# Substitutions in a minibinder against a Pseudomonas glutathione S-transferase family protein

The binder covered a patch of helix and adjoining loop where hydrophobic side chains lay among charged ones. This surface belonged to the target, a glutathione S-transferase family protein from an uncultured Pseudomonas species. All structures were predicted, and every effect on binding was inferred from their computed interface scores rather than measured.

Target sequence: MQLLLNQTSPYARAVRVTALEAGFGERLELVWSDPWNEDARLLAANPANKVPVLITDEGIALSETLLICLHLHQLAGGGALTPAQLQLAGLGQGLIDATFATVIGRKYGGVAQDESVLGARRLAAIERLLTRLEETAALDAEDLDFGHYLAAVGLDYLSFRLPEIDWSARVRLVAFHRRLVARPSFSATTFQ

Starting binder, 90 residues: SEEEERERLAYYLRRLREERPKRFGQLARLVMRVIRKGEIGEEDVEELREILEEGFEDYEEEEVEEVFRGLVRLLRTNMEEWVNLYYWNI

This is the structural model for those sequences.
């Protein structure tokens, strides 16, 4: 199966981590693509012009990070996810989304976008998401799933792109992040 | 040229992030504070110098001074370029 991705996408990283943790590392061919270049292969696979895209062995192109992660979970023989597992995945996705939207807003609208209605709401959401993640019991589960990977990628992405946001006082998140980024799947997929 | 100076500044900022992430976090907080208030004062310049001296303690003094002067110039004349130095590859 093939993954269309770029070097800096937190969404693509979450898919890569999920695939590696599920044992699909040797089965996953990486196809490096930049949506800003409007690559014909990417556009044919995903008309929304976004990475990641997973092309299954049957040739079906899957887009949307959570759907790709769910497919990989099922392909690995994983069972139904509980509401608590789904909640963790949603919190991780939410942190990535708010961080990414802040970065995009700054890049194309300048840092003043942080003070706009939407910019201010995204920054407040980041803080609320960090608080809720710190409180979530599922964070400490022994059996990891893509909800954990999304949360850890989100924390790593936040530090990568918004280093001025200091979450080091959230000791559960710090311990969780340290535990997850020490894994080979995370070491192999660091942001560049 | 201006583009060569920008490329060297971007290079050193990436080195600081990779080698000294806590110092880079301090730098980012200072830069964002300066950008939000719209000016760089004497105390900001002094704090910037301290952060860079600690963050680049294993580097040549000329390199540290080049980064310092480049950042002061950026913050005085084109604050929004910080975004371009950092986020161009999203």
């Amino acid at each position: 199966m093939q993954l269309l991705l770029n070097q800096t996408s937190p969404y693509a990283r979450a898919v890569r981590v999920t695939a590696l943790e599920a044992g699909f590392g040797e089965r996953l061919e990486l196809v490096w693509s930049d949506p800003w270049n409007e690559d014909a292969r990417l556009l044919a696979a995903n008309p929304a012009n976004k990475v990641p895209v997973l092309i299954t062995d049957e040739g079906i192109a899957l887009s949307e990070t959570l759907l790709i992660c769910l497919h990989l979970h099922q392909l690995a023989g994983g069972g139904a996810l509980t509401p608590a597992q789904l909640q963790l995945a949603g919190l991780g996705q939410g942190l990535i989304d708010a961080t990414f939207a802040t970065v995009i807003g700054r890049k194309y609208g300048g840092v003043a976008q942080d003070e706009s209605v939407l910019g201010a709401r995204r920054l407040a959401a980041i803080e609320r998401l960090l608080t809720r993640l710190e409180e979530t019991a599922a964070l400490d589960a022994e059996d990891l799933d893509f909800g954990h990977y999304l949360a850890a990628v989100g924390l790593d992405y936040l530090s990568f792109r918004l280093p001025e946001i200091d979450w080091s006082a959230r000791v559960r998140l710090v311990a969780f992040h340290r535990r997850l980024v020490a894994r080979p799947s995370f070491s192999a997929t660091t942001f560049q | 040229s201006e583009e060569e100076e920008r490329e060297r500044l971007a290079y050193y900022l990436r080195r600081l992030r990779e080698e000294r992430p806590k110092r880079f976090g301090q730098l980012a907080r200072l830069v964002m504070r300066v950008i939000r208030k719209g000016e760089i004062g004497e105390e900001d310049v002094e704090e910037l110098r301290e952060i860079l001296e600690e963050g680049f303690e294993d580097y040549e003094e000329e390199e540290v001074e080049e980064v310092f002067r480049g950042l002061v110039r950026l913050l005085r004349t084109n604050m929004e370029e910080w975004v371009n130095l950092y986020y161009w590859n999203i």

The binder's second helix lay against target Val111, Pro163 and Glu164, and its Arg36 formed a salt bridge with target Asp114. From the fifth helix, Tyr86 and Tyr87 hydrogen-bonded to the target backbone at Phe160 and Arg161, respectively. Arg17, in the binder's first helix, rested on target Phe160.

## 1. R17L/N89D

R17L/N89D ranked worse than the starting design. Binder Leu17 still touched target Phe160 and no longer placed a positive charge near target Arg161, while binder loop position 89 made no lasting contact before or after. These contacts did not explain the decline.

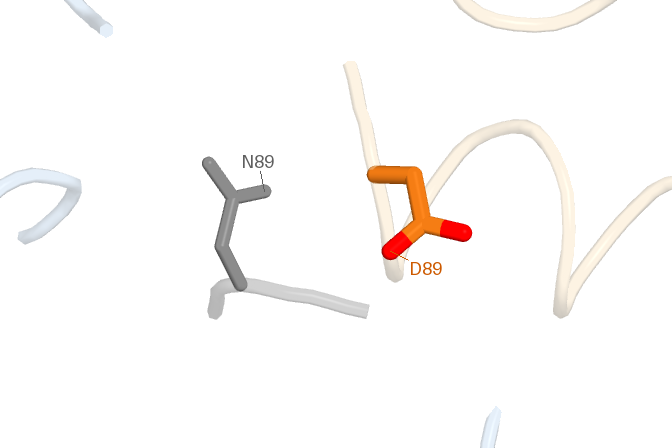
Close-up of N89D, with the old binder laid onto the new pose, the old side chain gray and the new orange; target residues, otherwise blue, are too distant to appear. Here and below, any dashes link polar atoms that lie close in one sampled model; the text goes by what most predictions agree on, which may be fewer bonds.

## 2. A28W/E80I/N89S

Predicted affinity fell sharply with A28W/E80I/N89S, and the binder could not be placed reliably. Binder Ala28 had fitted against target Pro163 and Glu164, whereas Glu80 had only grazed the target and Asn89 had lacked a steady partner. Crowding by the bulky tryptophan was a plausible cause, although it was not tested alone.

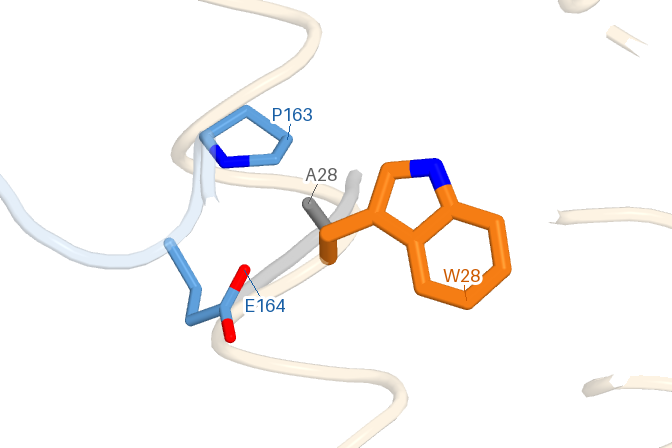
A28W with target Pro163 and Glu164.

## 3. G41S

G41S was predicted to bind more tightly and became the running best. Neither residue at this binder loop position engaged the target consistently. Serine may have restrained a loop that glycine left flexible, but the contacts offered no explanation.

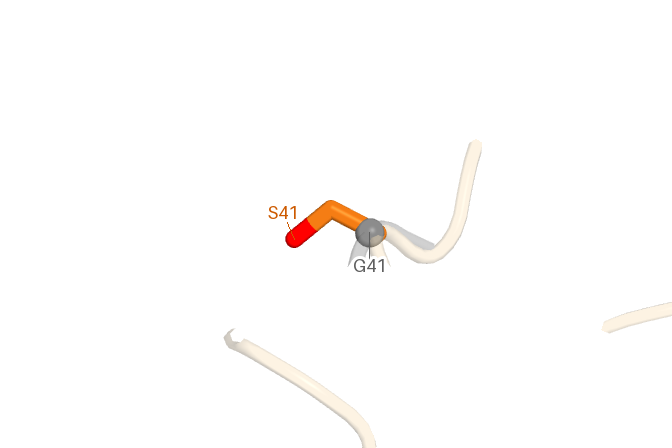
G41S, with no target residue near enough to draw.

## 4. N89D

N89D alone was inferior to the running best by the score. Unlike the asparagine, binder Asp89 formed a salt bridge with target Arg161, and hydrogen bonds appeared elsewhere. However, binder Ala28 lost its packing against target Glu164, as did binder Tyr87 and Trp88 against target Lys107. The polar gains may not have repaid those losses.

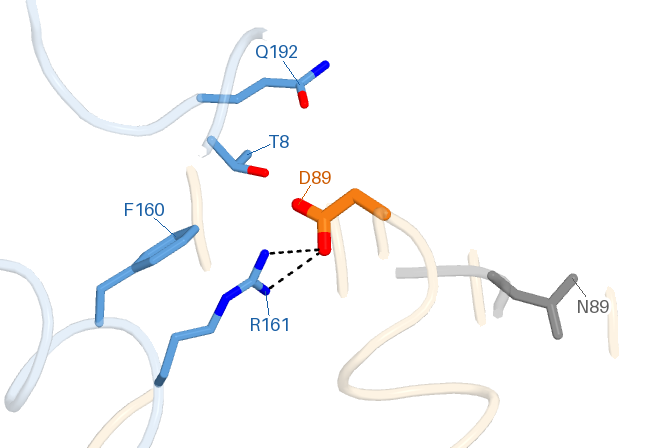
N89D with target Thr8, Phe160, Arg161 and Gln192, the old binder laid onto the new pose.

## 5. R36Y/Y86H/Y87V

The model rated R36Y/Y86H/Y87V less likely to bind. Binder Tyr36 replaced the salt bridge to target Asp114 with a hydrogen bond and packing. Binder His86 retained only target Pro163, and Val87 only target Arg161, whereas Tyr87 had also reached target Val103, Arg106 and Lys107. The smaller residues probably lacked the reach of the two tyrosines, whose hydrogen bonds were lost, though no substitution was isolated.

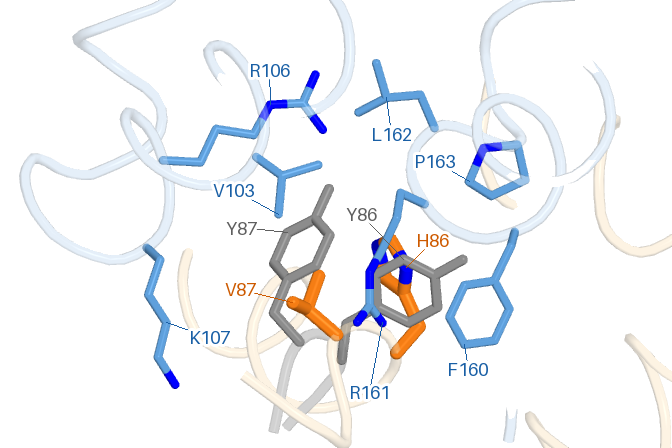
Y87V and Y86H with target Val103, Arg106, Lys107 and Phe160 through Pro163.

## 6. M32L/I35L/Y86R

M32L/I35L/Y86R ranked far worse. Both binder leucines maintained contact with target Val111, but Arg86 lost the tyrosine's hold on target Phe160, Arg161 and Pro163. The binder shifted, and its Tyr87 no longer hydrogen-bonded to target Arg106. A positive charge introduced near target Arg161 may have contributed.

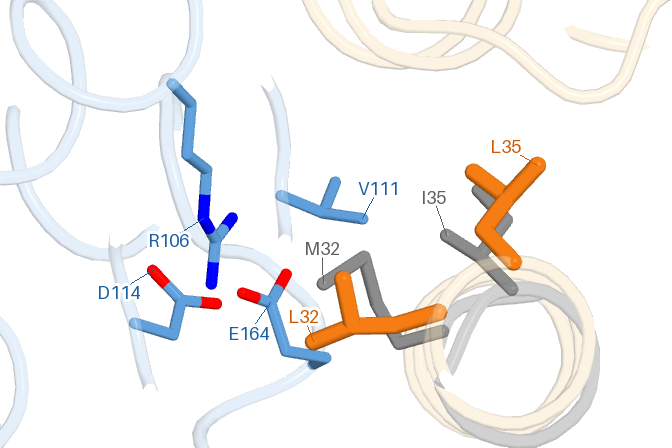
M32L and I35L with target Arg106, Val111, Asp114 and Glu164.

## 7. M32R/Y86F/Y87G

With M32R/Y86F/Y87G, binding was predicted to be much weaker, and no dependable pose emerged. Binder Met32, which had lain against target Val111 and Glu164, became charged, while position 86 lost its hydroxyl and position 87 its entire side chain. Any of these could have undermined the interface.

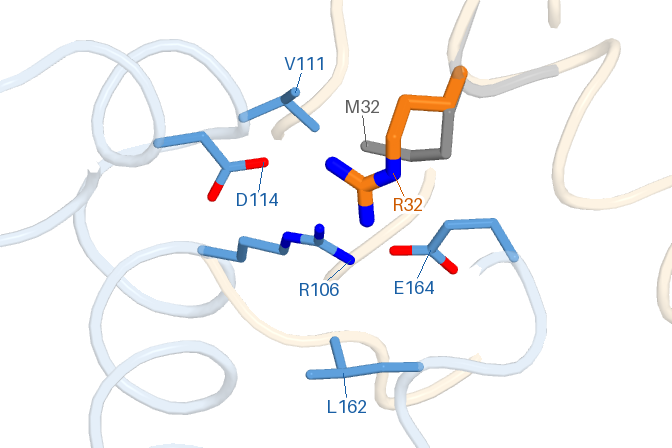
M32R laid onto the earlier design's pose, with target Arg106, Val111, Asp114, Leu162 and Glu164.

## 8. F24M

Predicted affinity rose with F24M, which joined G41S in the running best. Both side chains at this site in the binder's second helix touched target Pro163. Flexible methionine may have fitted the proline ring more easily than rigid phenylalanine while keeping the contact nonpolar.

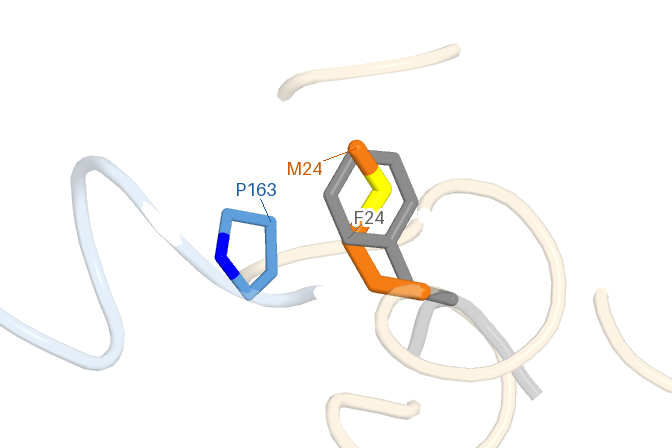
F24M with target Pro163.

## 9. R17Q/R29Y/E80N

By the score, R17Q/R29Y/E80N was inferior. Binder Gln17 stayed against target Phe160 and added a hydrogen bond to its backbone. Binder Tyr29, however, only brushed target Glu164, where arginine had packed, and Asn80 lost a marginal contact. Removing a positive side chain beside that target glutamate was one possible cost.

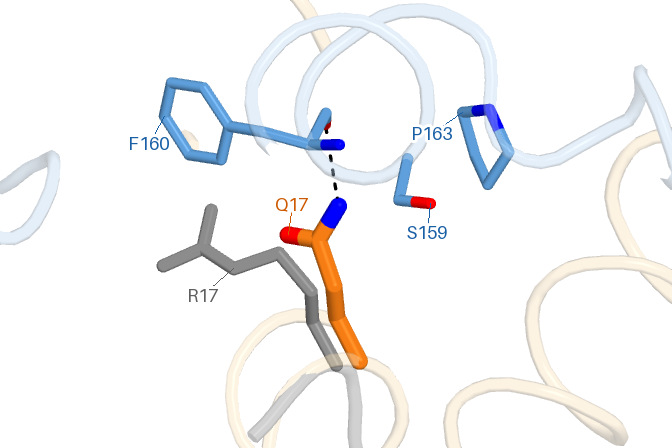
R17Q with target Ser159, Phe160 and Pro163.

## 10. Y87R

Y87R caused a large fall in predicted affinity. Binder Tyr87 had nestled among target Val103, Arg106, Lys107 and Arg161, hydrogen-bonding to Arg106 and the Arg161 backbone. Its replacement merely skimmed target Arg161 and Gln192, and the binder moved. This single substitution showed the tyrosine's importance and suggested that these basic surroundings suited a neutral aromatic ring better than another positive charge.

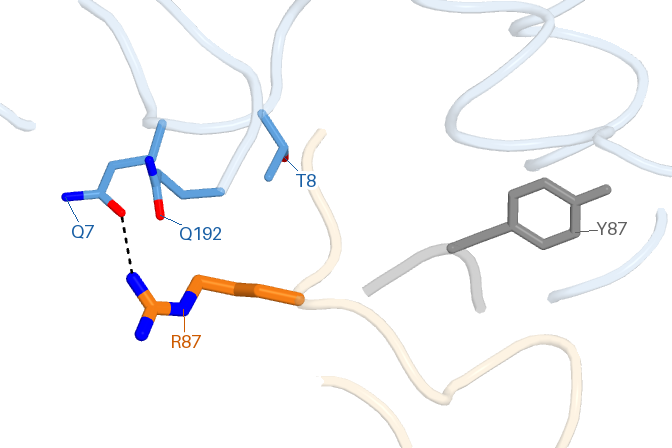
Y87R with target Gln7, Thr8 and Gln192, the old binder laid onto the new pose.

## 11. M24E/I35M/E80D

M24E/I35M/E80D was predicted to bind more weakly. Binder Glu24 and Met35 preserved the contacts with target Pro163 and Val111, respectively, while Asp80 had no steady partner. Despite gains elsewhere, binder Tyr86 lost its hydrogen bond to target Phe160. That loss, or a carboxylate against the nonpolar proline, may have been responsible.

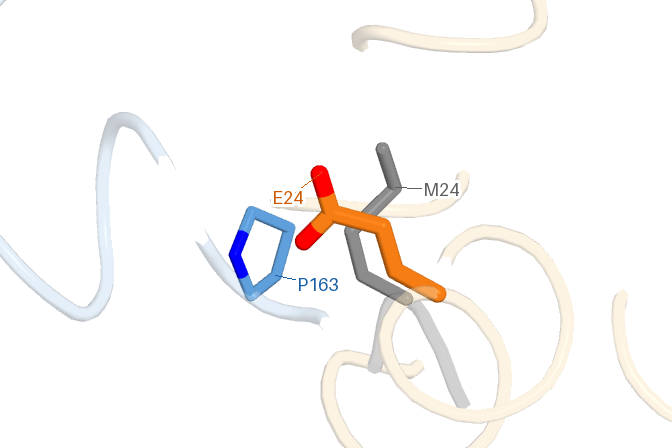
M24E with target Pro163.

## 12. E18R/N89D

E18R/N89D ranked better, and both substitutions were carried forward. Binder Asp89 again paired with target Arg161, while position 18 in the first helix remained off the interface. Binder Arg17 gained a hydrogen bond to the backbone of target Gln192, and binder Arg36 a salt bridge with target Glu164. Because N89D alone had ranked worse, its salt bridge seemed insufficient; the gain may have depended on Arg18 or the Met24 now present.

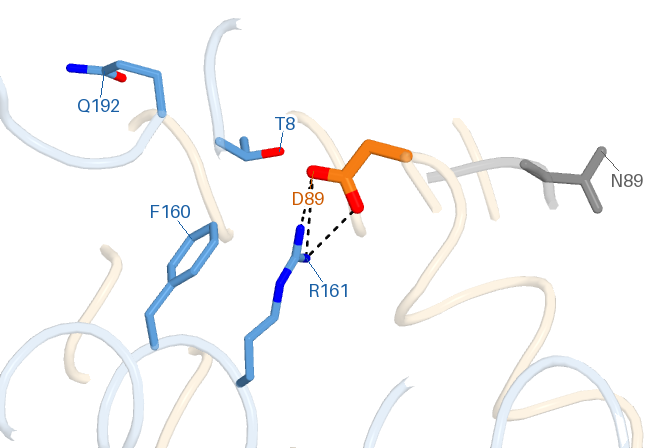
N89D near target Thr8, Phe160, Arg161 and Gln192, the old binder superimposed on the new pose.

## 13. N84F/Y87G

According to the model, N84F/Y87G was far less likely to bind. Binder Phe84 settled against target Lys107, which asparagine had scarcely reached. Binder Gly87 kept only a backbone hydrogen bond to that lysine, and the pose changed. The added ring apparently could not compensate for the missing tyrosine.

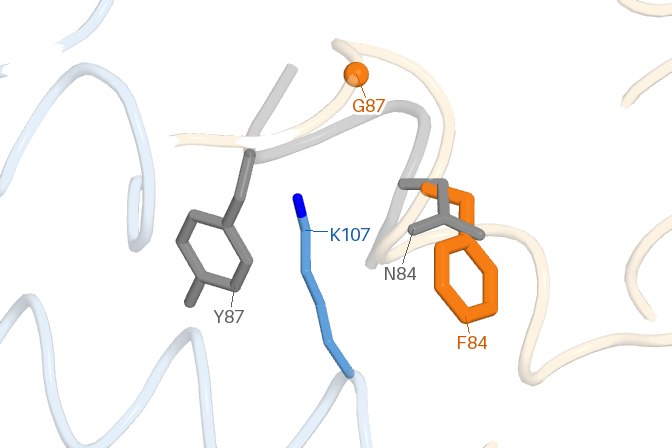
Y87G and N84F with target Lys107, the old binder laid onto the new pose.

## 14. E81D

Predicted affinity fell with E81D. Neither side chain at this site in the binder's fifth helix held a target contact. Elsewhere, some packing returned, but binder Arg17 and Arg36 lost their links to target Gln192 and Glu164, respectively. The effect was presumably indirect.

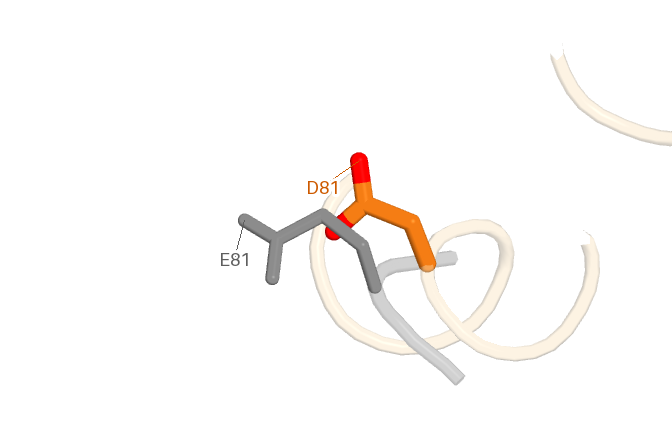
E81D, with no target residue near enough to draw.

## 15. K22A/E81D/L85V

K22A/E81D/L85V was superior by the score and became the running best. None of these binder positions contacted the target steadily, before or after. Binder Met24, Ala28 and Met32 nevertheless regained packing against target Pro163, Glu164 and Arg106, respectively. Since E81D alone had ranked worse, K22A, L85V or both probably helped, perhaps by adjusting how the helices sat.

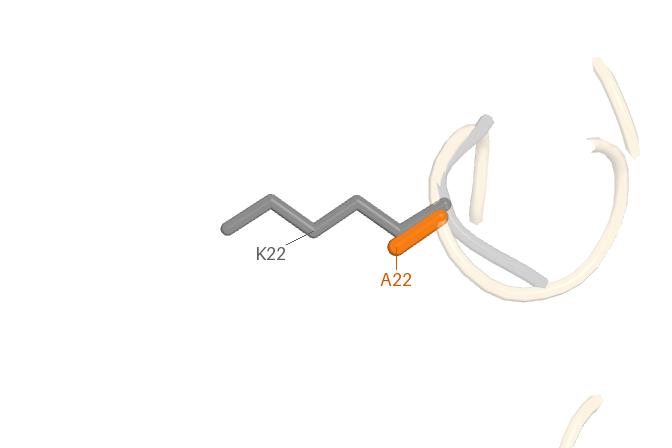
K22A, with the old binder laid onto the new pose and no target residue within drawing range.

## 16. R15K

R15K left predicted affinity essentially unchanged and was not retained. The exchange preserved a positive charge at a site in the binder's first helix where neither residue had a stable target contact.

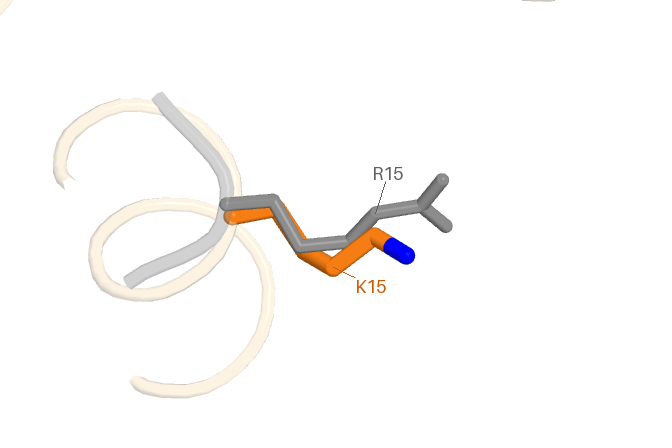
R15K, with no target residue close enough to show.

## 17. A28L

A28L ranked far worse, and the model found no convincing placement for the binder. Both leucine and, earlier, tryptophan had now accompanied loss of the pose, suggesting that target Pro163 and Glu164 left little room beyond alanine's methyl group.

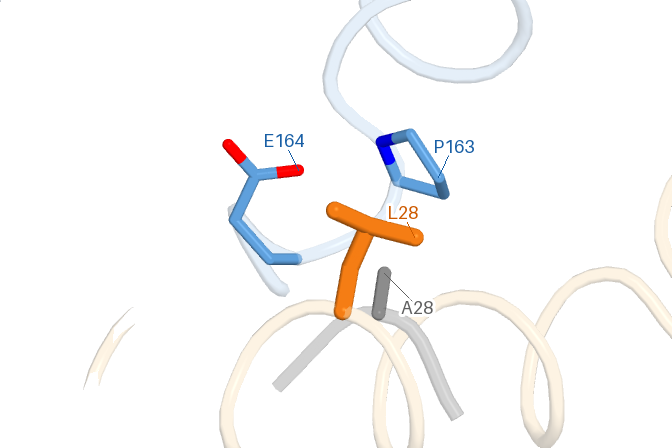
A28L with target Pro163 and Glu164.

## The final design and the target's preferences

The overall best was variant 15, which carried E18R/K22A/F24M/G41S/E81D/L85V/N89D. It ranked far better than the start and had a confidently predicted interface.

Final binder: SEEEERERLAYYLRRLRRERPARMGQLARLVMRVIRKGEISEEDVEELREILEEGFEDYEEEEVEEVFRGLVRLLRTNMEDWVNVYYWDI

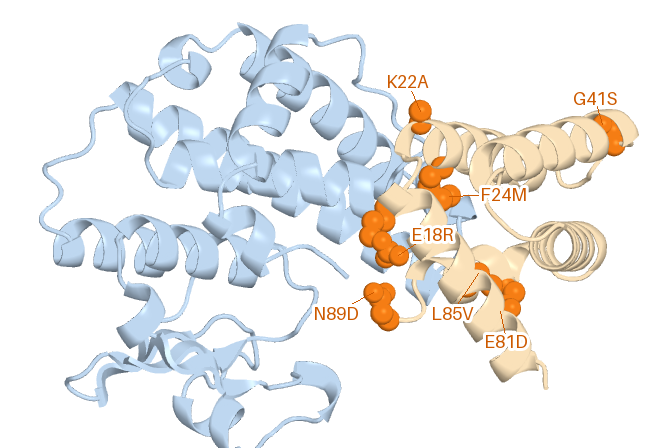
The final complex, with the target pale blue, the binder pale orange and side chains that differ from the start as orange spheres.

The predictions favored tyrosines at binder positions 86 and 87, which combined packing with hydrogen bonds to the backbone of target Phe160 and Arg161. The evidence was strongest for Tyr87. Along the binder's second helix, they favored flexible, nonpolar Met24 and small Ala28 against target Pro163. The best design also kept hydrophobic Met32 and Ile35 on target Val111, and Arg17, Arg29 and Arg36 at target Phe160, Glu164 and Asp114, respectively, although none was varied alone.

Binder Asp89, opposite target Arg161, was favored only in combination, and substitutions outside the interface also mattered. The clearest changes to avoid, by the model, were added bulk at binder position 28 and loss of Tyr87. Combined substitutions also cast doubt on charged side chains at binder positions 24, 32 and 86.